Reading a Helical Binder Against a Charged Loop and a Greasy Helix

A loop arginine is the most distinctive feature of the site considered here, which lies on a DUF4365 domain-containing protein from bacteria. It offers a positive charge beside small polar residues, a short hydrophobic strand and a helix.

The target sequence is: MIDFIKSELKTFDLELTSKQNGREGVDFLIGDNQLYLKSIDLDTTQRSIKIAKQDLGELRDKLFVALILIIDKEPKVVYLIPSKNLSQSDSNIFIENNVSLMPSLSNWEIKVSSNTIQELIKYALENMTDKLKS

The binder is a minibinder of 87 residues, and its starting sequence is: VREREREREREAEELIREIFEIYRRVYRLLRRRSGEERRELRRLMRRFVRISGRPFFSEEDEHELEKLFIELYILLQRFESLRRRAA

The predicted pose of the binder on its target:
């Protein structure tokens, strides 16, 4: 999985590095940009992922979710989603789940299905390189 | 139960039609290419033919059709991207 995203980034002259004191296999850097790495296994019935708000912290310009789709036990594609896009209020992709009685359970949800894939492809690396290089 | 089965059948039929549409677009993009990309498309279509020929569609079949749709859509966008760069 890490080798996959490194290889994909290399075709755009981008280098993935580990974040010092970051969560192993989760927190990475591309220059000044921080990545939160997450995968979804489409060989299962899972069609969304949830990221605890406390794990991601403040949504900001230099923070991205790197979402890897696994199909037939292999990573097939990575999407770079700006963290600020997770809070879009009328998105059919991005869902905010607030648990007011237990805020530690509040999360950002990303739906990956036949109904959302058309919009997710906008976050393919070829479309997102300018946002990483700025 | 019977109403849920009819709803599942309609959703599966809609996915089947959409998969055919995506397949035709990907096939046109891959016509003059060979190798691993064509093998991948062929593998996907064998799975599709196997599932689409079933007399009834289970919840698991619907999940598999959805997975096929997503795989084909990823392929379509990959090759539309390569065409844009090559033009």
């Amino acid at each position: 999985m890490i080798d996959f995203i490194k290889s994909e980034l290399k075709t755009f002259d981008l280098e993935l590095t580990s974040k010092q004191n970051g969560r192993e296999g989760v927190d990475f850097l591309i220059g000044d940009n921080q990545l939160y790495l997450k995968s979804i296994d489409l060989d299962t019935t899972q069609r969304s992922i949830k990221i605890a708000k406390q794990d991601l912290g403040e949504l900001r310009d230099k923070l991205f979710v790197a979402l890897i789709l696994i199909i037939d036990k292999e990573p097939k594609v990575v999407y770079l989603i700006p963290s600020k896009n997770l809070s879009q209020s009328d998105s059919n992709i991005f869902i905010e789940n607030n648990v007011s009685l237990m805020p530690s359970l509040s999360n950002w949800e990303i739906k990956v299905s036949s109904n959302t894939i058309q919009e997710l492809i906008k976050y393919a690396l070829e479309n997102m390189t300018d946002k990483l290089k700025s | 139960v019977r109403e849920r089965e009819r709803e599942r059948e309609r959703e599966a039929e809609e996915l089947i039609r959409e998969i055919f549409e995506i397949y035709r677009r990907v096939y046109r993009l891959l016509r003059r290419r060979s190798g691993e990309e064509r093998r991948e498309l062929r593998r996907l279509m064998r799975r599709f033919v196997r599932i689409s020929g079933r007399p009834f569609f289970s919840e698991e079949d619907e999940h598999e059709l959805e997975k096929l749709f997503i795989e084909l859509y990823i392929l379509l966008q990959r090759f539309e991207s390569l065409r844009r760069r090559a033009a």

The distinctive arginine is target Arg47, not to be confused with the binder's own Arg47. In the starting model, binder Glu66 forms a salt bridge with it and hydrogen bonds to target Ser114. Nearby, binder Lys67 pairs with target Asp43 and Asp72, while Phe69, Ile70 and Tyr73 lie against the target helix around Ile117. Further along the same binder helix, Ser81, Arg84 and Arg85 reach target Glu126. Every structure and every effect on binding described here comes from computational prediction, not from a laboratory measurement. Each variant is compared with the template, the best design so far.

The first variant carries two mutations in binder helix 3, histidine 63 to asparagine and serine 81 to tyrosine. In terms of binding the target, they presumably leave the binder on par with the template, which stays unchanged. His63 packs against target Thr45 and its backbone hydrogen bonds to target Arg47; Asn63 keeps only slight contact with both. At the other end, Tyr81 replaces a hydrogen bond to target Glu126 with packing, and binder Gln77 now hydrogen bonds to that glutamate. These gains may offset the loss.

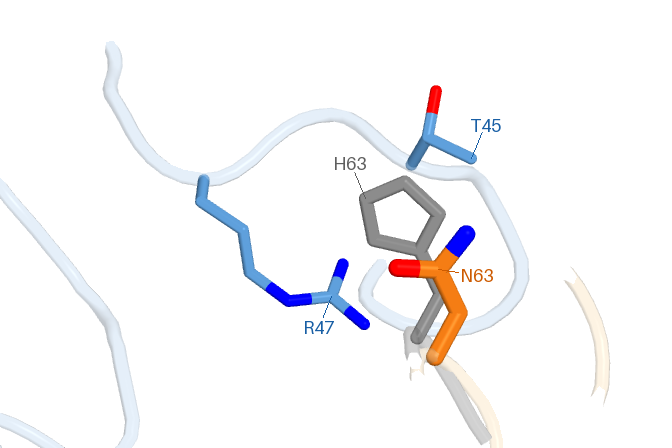
Histidine 63 to asparagine near target Thr45 and Arg47, with the old side chain gray, the new one orange and the target's residues blue. These views use one predicted model apiece and draw its polar contacts as dashes; only those that persist from model to model count as bonds in the text.

The second variant combines glutamate 40 to arginine, in helix 2, with arginine 78 to alanine, in helix 3. The interaction with the target is predicted to be preserved, and the template stands. Both original residues make only slight contact with target Lys76. Arg40 places a like charge near that lysine, and Ala78 makes no steady contact. Probably neither residue contributes much to begin with.

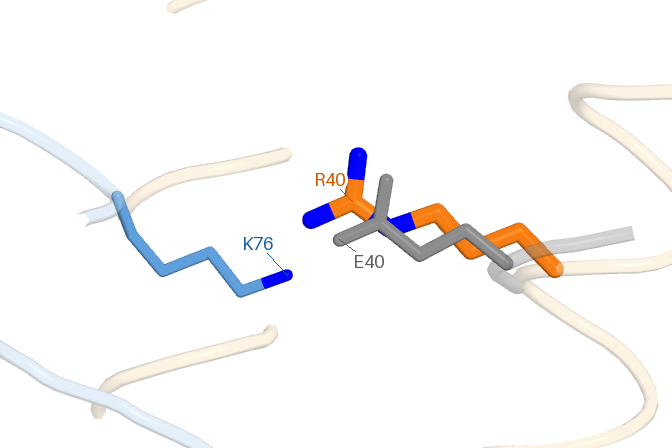
Glutamate 40 to arginine beside target Lys76.

In the third variant, glutamate 71 becomes aspartate and arginine 84 becomes tyrosine. After these mutations, the binder is expected to show parity in affinity with the template, which is kept. Asp71 still packs on target Ile71 and still sits near the like charge of target Asp72, but gains a salt bridge with target Lys76. Tyr84 loses the salt bridge that Arg84 makes with target Glu126. One charge pair gained for one lost may explain the balance.

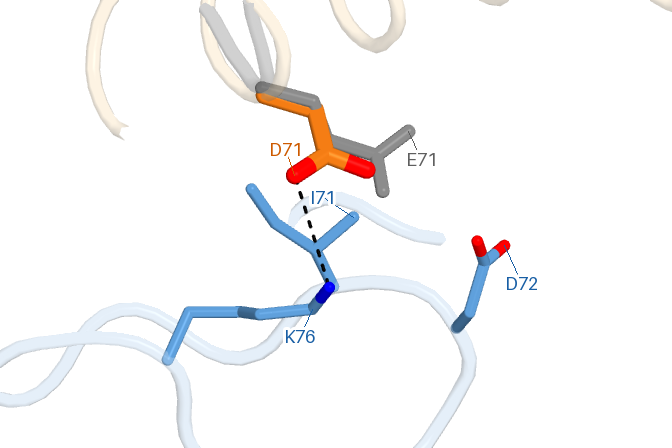
Glutamate 71 to aspartate, with target Ile71, Asp72 and Lys76.

The fourth variant pairs leucine 15 to alanine, in helix 1, with phenylalanine 69 to leucine, in helix 3. Seemingly, its affinity for the target is the same as the template's, and neither mutation is carried forward. Leu15 only grazes target Ser114, and Ala15 loses even that. Leu69 keeps the packing on Ser114 but gives up target Ile117. Elsewhere, the backbone hydrogen bond from His63 disappears, while Tyr73 and Gln77 gain hydrogen bonds to target Gln118 and Glu126. Leucine, still hydrophobic, is perhaps an adequate substitute here.

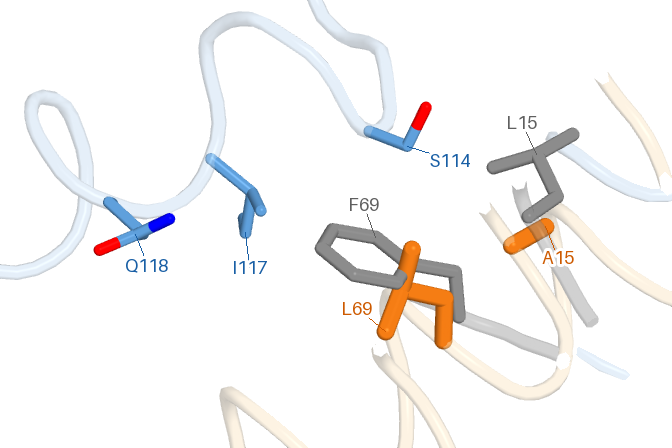
Phenylalanine 69 to leucine and leucine 15 to alanine, near target Ser114, Ile117 and Gln118.

The fifth variant joins histidine 63 to asparagine with glutamine 77 to threonine. Once both are introduced, the predicted interaction between binder and target persists essentially unaltered, and the template remains. Asn63 again has only slight contact with target Thr45 and Arg47. Thr77 still packs on target Ile121, as Gln77 does, which suggests that the smaller side chain suffices for that contact.

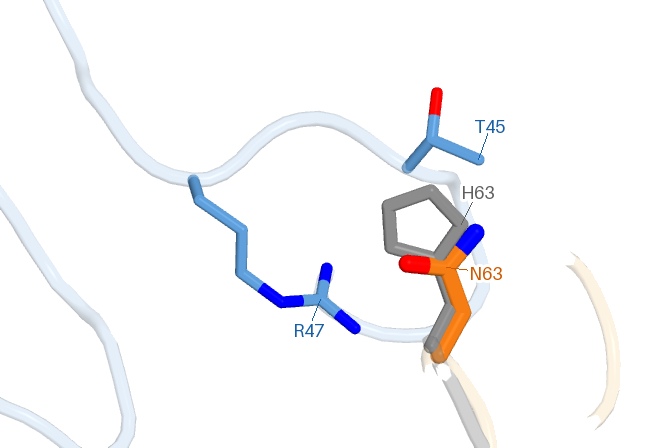
Histidine 63 to asparagine in the glutamine 77 to threonine background, with target Thr45 and Arg47.

The sixth variant changes glutamate 66 to glutamine and isoleucine 70 to threonine. Together these presumably make the binder far inferior to the template, and both are dropped. Glu66 holds target Arg47 by a salt bridge and Ser114 by hydrogen bonds, while Ile70 packs on target Leu42, Ser113 and Ile117. The model of the variant is too uncertain to assign new contacts. Glutamine lacks the negative charge and threonine is less hydrophobic, so either change could contribute; the pair does not separate them.

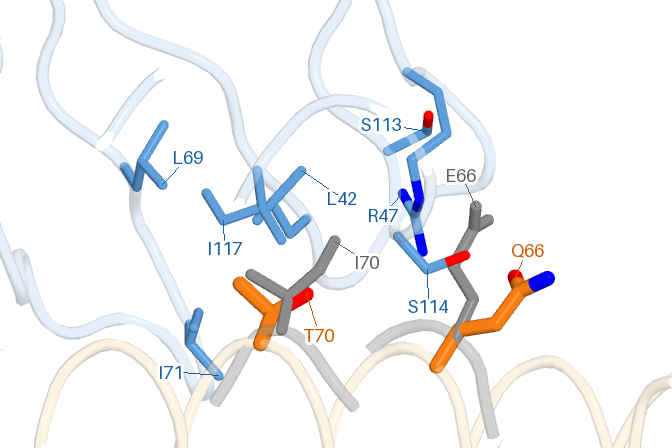
Isoleucine 70 to threonine and glutamate 66 to glutamine, among target Leu42, Arg47, Ser113, Ser114 and Ile117.

The seventh variant has three mutations: histidine 63 to asparagine, glutamine 77 to threonine and serine 81 to tyrosine. The interaction with the target is predicted to be preserved, so the template does not change. Asn63 now hydrogen bonds to target Arg47, Thr77 packs on target Ile121, and Tyr81 packs on target Glu126 in place of the serine's hydrogen bond. The new contacts roughly replace the old.

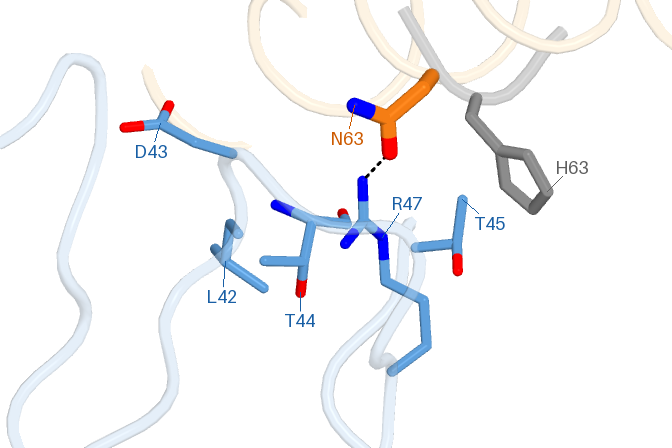
Histidine 63 to asparagine in the triple variant, with target Thr45 and Arg47 among the residues shown.

The eighth variant combines tyrosine 73 to threonine with serine 81 to tyrosine. After these mutations, the binder is predicted to show a gain in affinity over the template, and both are carried forward. Thr73 keeps packing on target Ile117 and Ile121 but loses Gln118. Tyr81 packs on target Glu126, to which Gln77 also hydrogen bonds. Because those last two changes also appear in the first variant, without a gain, the contacts do not explain the improvement.

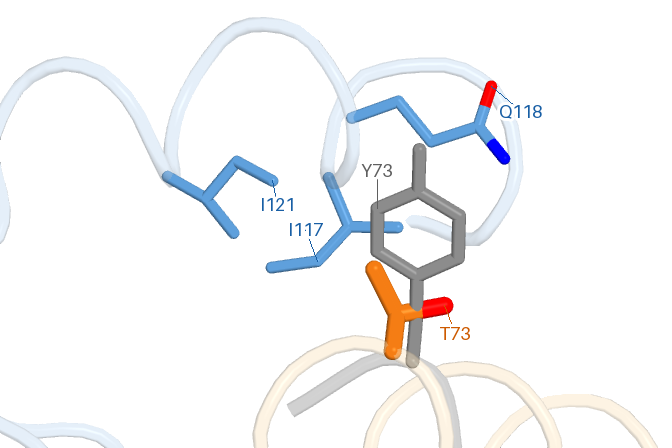
Tyrosine 73 to threonine against target Ile117, Gln118 and Ile121.

On this new template, the ninth variant changes histidine 63 to asparagine and glutamate 66 to aspartate. Seemingly, its affinity for the target is the same, and the template is retained. Asn63 packs on target Thr45 and hydrogen bonds to Arg47 and to the backbone of Thr44. Asp66 keeps the salt bridge to Arg47 and the hydrogen bonds to Ser114, losing only the packing on Ser113. The shorter acid preserves the charge, which may be why it is tolerated.

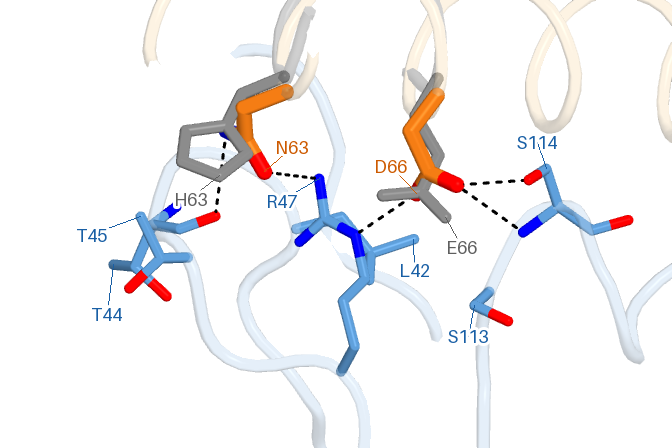
Glutamate 66 to aspartate and histidine 63 to asparagine, near target Thr44, Thr45, Arg47 and Ser114.

The tenth variant changes phenylalanine 69 to histidine and glutamine 77 to leucine. Once they are introduced, the interaction is predicted to weaken greatly, and neither is kept. Phe69 packs on target Ser114 and Ile117; Gln77 packs on Ile121 and hydrogen bonds to Glu126. No reliable placement emerges for the replacements. Histidine is more polar than phenylalanine, and leucine cannot make the glutamine's side-chain hydrogen bond, but the pair leaves their shares unresolved.

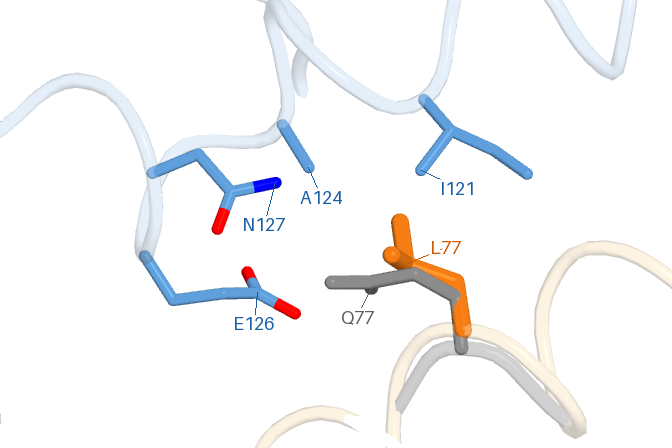
Glutamine 77 to leucine near target Ile121 and Glu126.

In the eleventh variant, glutamate 66 becomes tryptophan and glutamine 77 becomes asparagine. In terms of binding the target, this presumably makes the binder far inferior to the template, which is kept. Trp66 packs on target Arg47, Val112, Ser113 and Ser114, but the salt bridge and hydrogen bonds are gone. Asn77 retains both contacts of Gln77. The loss of charge at position 66 is therefore the likelier cause, though not an isolated one.

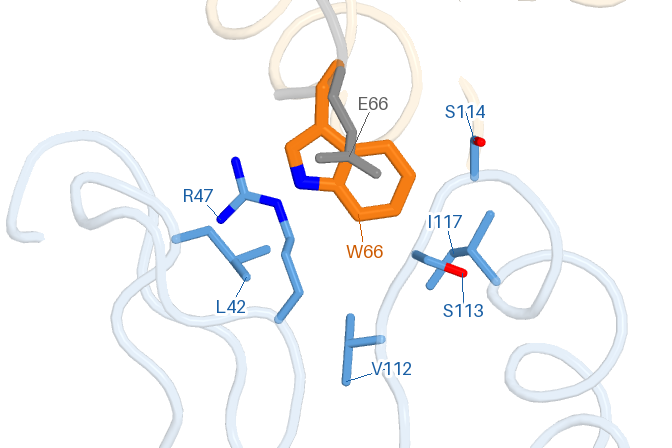
Glutamate 66 to tryptophan, with target Arg47, Val112, Ser113 and Ser114.

The twelfth variant pairs phenylalanine 69 to isoleucine with arginine 78 to leucine. The interaction with the target is predicted to be weakened, and both mutations are left behind. Ile69 packs on target Ser114 but no longer on Ile117, and Leu78 loses a hydrogen bond to the backbone of target Lys76. The salt bridges from binder Arg47 to target Asp72 and from Glu66 to target Arg47 also vanish. Losing those charge pairs may matter most, since Leu69 also gives up Ile117 without a predicted penalty.

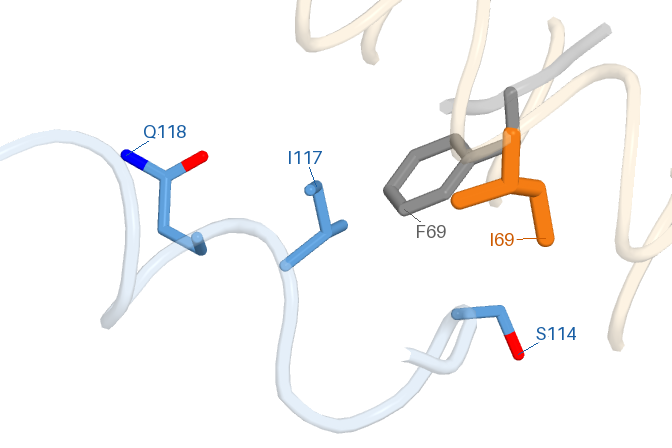
Phenylalanine 69 to isoleucine, with target Ser114, Ile117 and Gln118.

The thirteenth variant changes glutamate 66 to asparagine and glutamine 77 to leucine. After these mutations, the binder is expected to show a large loss in affinity relative to the template, which stands. The model gives no trustworthy contacts for either new residue. Asparagine is polar but uncharged, so it cannot replace the salt bridge to target Arg47; the effect of Leu77 remains entangled with it.

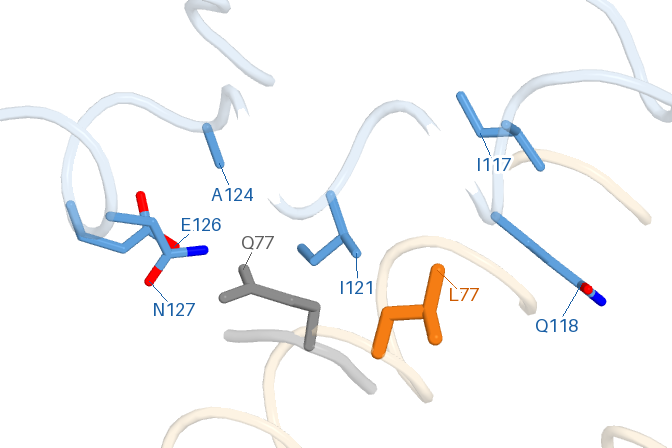
Glutamine 77 to leucine in the asparagine 66 background, near target Ile121 and Glu126.

The fourteenth variant combines isoleucine 70 to tryptophan with arginine 78 to leucine. Seemingly, its affinity for the target is far lower than the template's, and neither mutation is adopted. Ile70 packs on target Leu42, Ser113 and Ile117, and Arg78 hydrogen bonds to the backbone of Lys76. The variant's contacts cannot be read with confidence. Tryptophan is much larger than isoleucine and may not fit the same space.

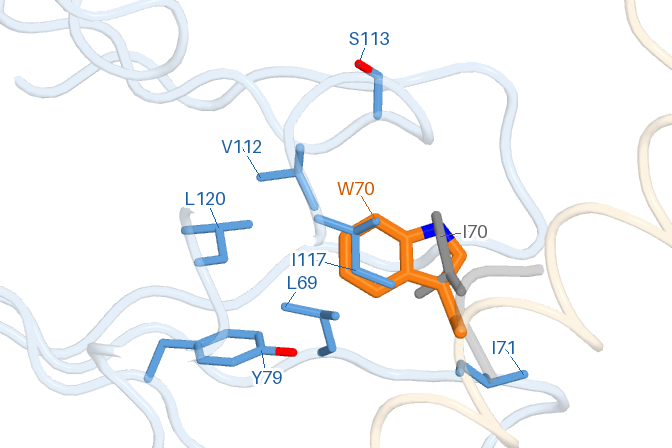
Isoleucine 70 to tryptophan, with target Ser113 and Ile117 among the residues shown.

The fifteenth variant has three mutations in helix 3: glutamate 59 to arginine, glutamate 71 to histidine and arginine 78 to lysine. Once they are introduced, the predicted interaction strengthens, and all three join the template. Position 59 has no steady target contact before or after. His71 still packs on target Ile71 but removes a negative charge from beside target Asp72. Lys78 loses the hydrogen bond to the backbone of Lys76, while binder Glu40 gains a salt bridge with that lysine. Relief of repulsion at position 71 is a plausible reason, though the three changes are not separated.

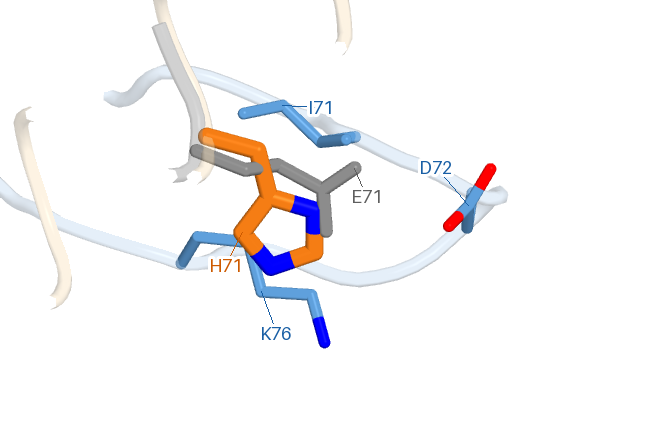
Glutamate 71 to histidine near target Ile71, Asp72 and Lys76.

The sixteenth variant places histidine 63 to asparagine and glutamate 66 to aspartate on the updated template. Together they presumably leave the binder on par with it, and the template is unchanged. Asn63 keeps the packing on target Thr45 and the backbone hydrogen bond to Arg47. Asp66 keeps its salt bridge to Arg47 and its hydrogen bonds to Ser114. With the main contacts intact, parity is unsurprising.

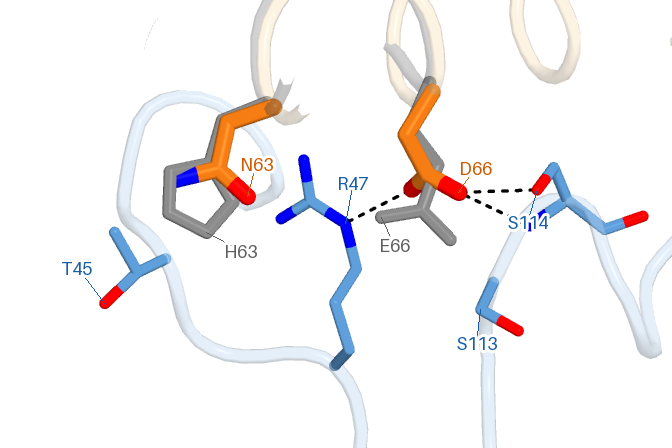
Glutamate 66 to aspartate and histidine 63 to asparagine on the updated template, with target Thr45, Arg47, Ser113 and Ser114.

The seventeenth variant changes lysine 67 to leucine, histidine 71 to asparagine and tyrosine 81 to glutamate. The interaction with the target is predicted to be greatly weakened, and none of the three is kept. Leu67 still packs on target Leu42 and Ile71 but loses the salt bridges to Asp43 and Asp72. Asn71 keeps its packing, while Glu81 brings a like charge to target Glu126. The charge changes at 67 and 81 are the likely problems, in unknown proportion.

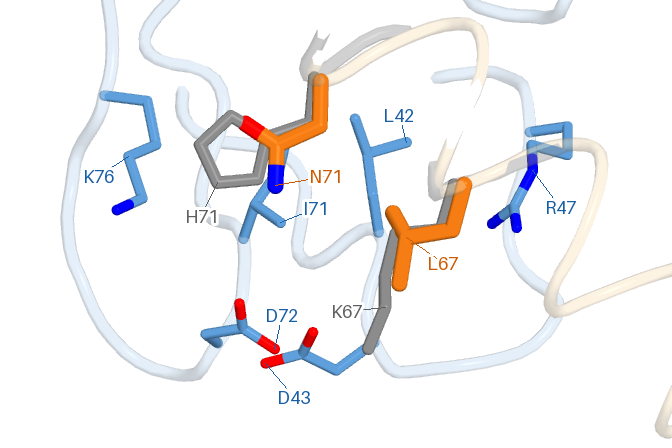
Lysine 67 to leucine and histidine 71 to asparagine, near target Leu42, Asp43, Ile71 and Asp72.

The eighteenth variant pairs arginine 47 to methionine, in binder helix 2, with tyrosine 81 to aspartate. After these mutations, the binder is predicted to show a loss in affinity relative to the template, which remains in place. Met47 has no steady contact where Arg47 forms a salt bridge with target Asp72, and Asp81 sits near the like charge of target Glu126. Both changes make the local charges less favorable, and either could account for the loss.

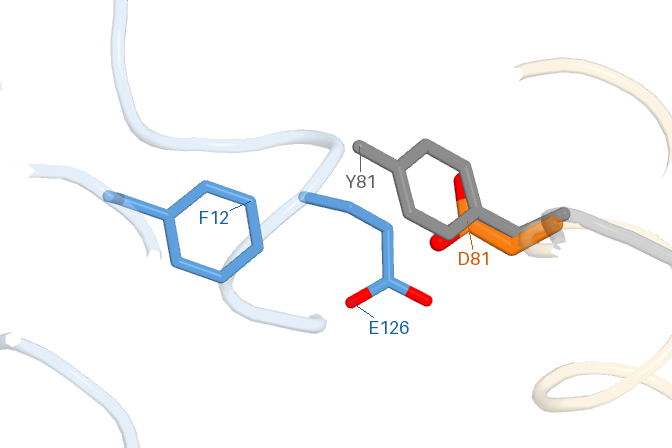
Tyrosine 81 to aspartate beside target Phe12 and Glu126.

The nineteenth variant joins leucine 30 to isoleucine, in helix 1, with glutamate 66 to aspartate. Seemingly, its affinity for the target is higher than the template's, and both mutations are carried forward. Residue 30 makes no steady target contact in either form. Asp66 retains the salt bridge to target Arg47 and the hydrogen bonds to Ser114, with less packing on Arg47 and Ser113. The listed contacts do not account for the gain.

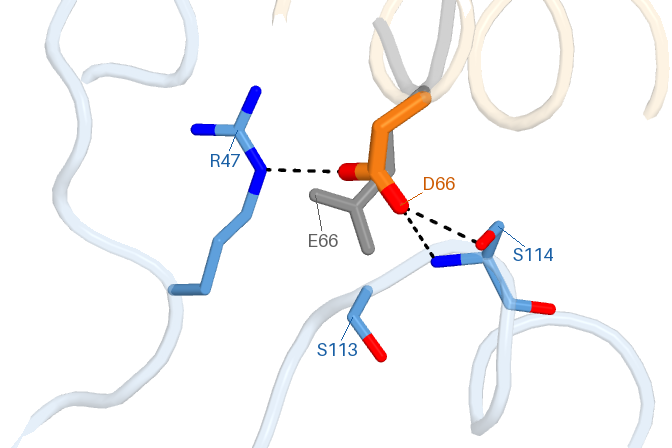
Glutamate 66 to aspartate, with target Arg47, Ser113 and Ser114.

This last variant is the overall best, predicted to bind far better than the starting design. It carries leucine 30 to isoleucine, glutamate 59 to arginine, glutamate 66 to aspartate, glutamate 71 to histidine, tyrosine 73 to threonine, arginine 78 to lysine and serine 81 to tyrosine.

The final sequence is: VREREREREREAEELIREIFEIYRRVYRLIRRRSGEERRELRRLMRRFVRISGRPFFSREDEHELDKLFIHLTILLQKFEYLRRRAA

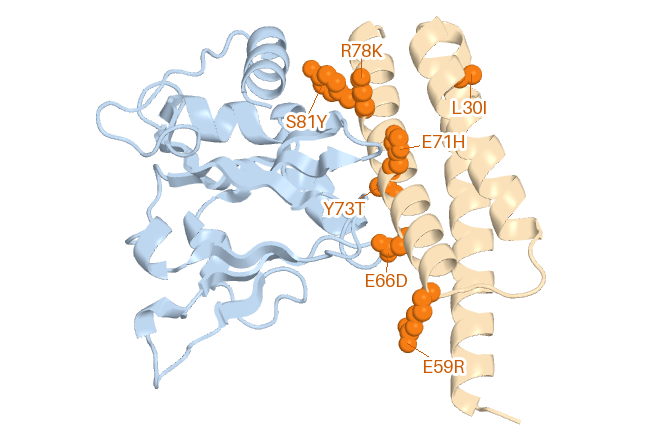
The whole final complex, with the target pale blue, the binder pale orange and the side chains that differ from the start shown as orange spheres.

What does this target want from a binder? The predictions favor a short acidic side chain at position 66, where aspartate or glutamate can pair with target Arg47 and hydrogen bond to Ser114; glutamine, asparagine and tryptophan all appear in much weaker variants, though always with a second mutation. They favor positive charge at positions 47 and 67, facing target Asp72 and, for 67, also Asp43. Position 70 favors isoleucine against Leu42, Ser113 and Ile117, since threonine and tryptophan both accompany large losses. Position 69 favors a hydrophobic side chain: phenylalanine serves, leucine seems tolerated, isoleucine is doubtful and histidine is a risk.

Around target Glu126, the predictions favor tyrosine at 81 over an acid, and a polar residue at 77 over leucine. Position 73 accepts threonine, and 63 accepts histidine or asparagine. At 71, near target Asp72, histidine belongs to an improved variant, whereas aspartate brings no gain. Most of these mutations were combined, so the lessons at single positions remain provisional. The broad pattern is to match the target's charges with opposite ones, keep the central packing hydrophobic and well sized, and avoid placing negative charge beside Asp72 or Glu126.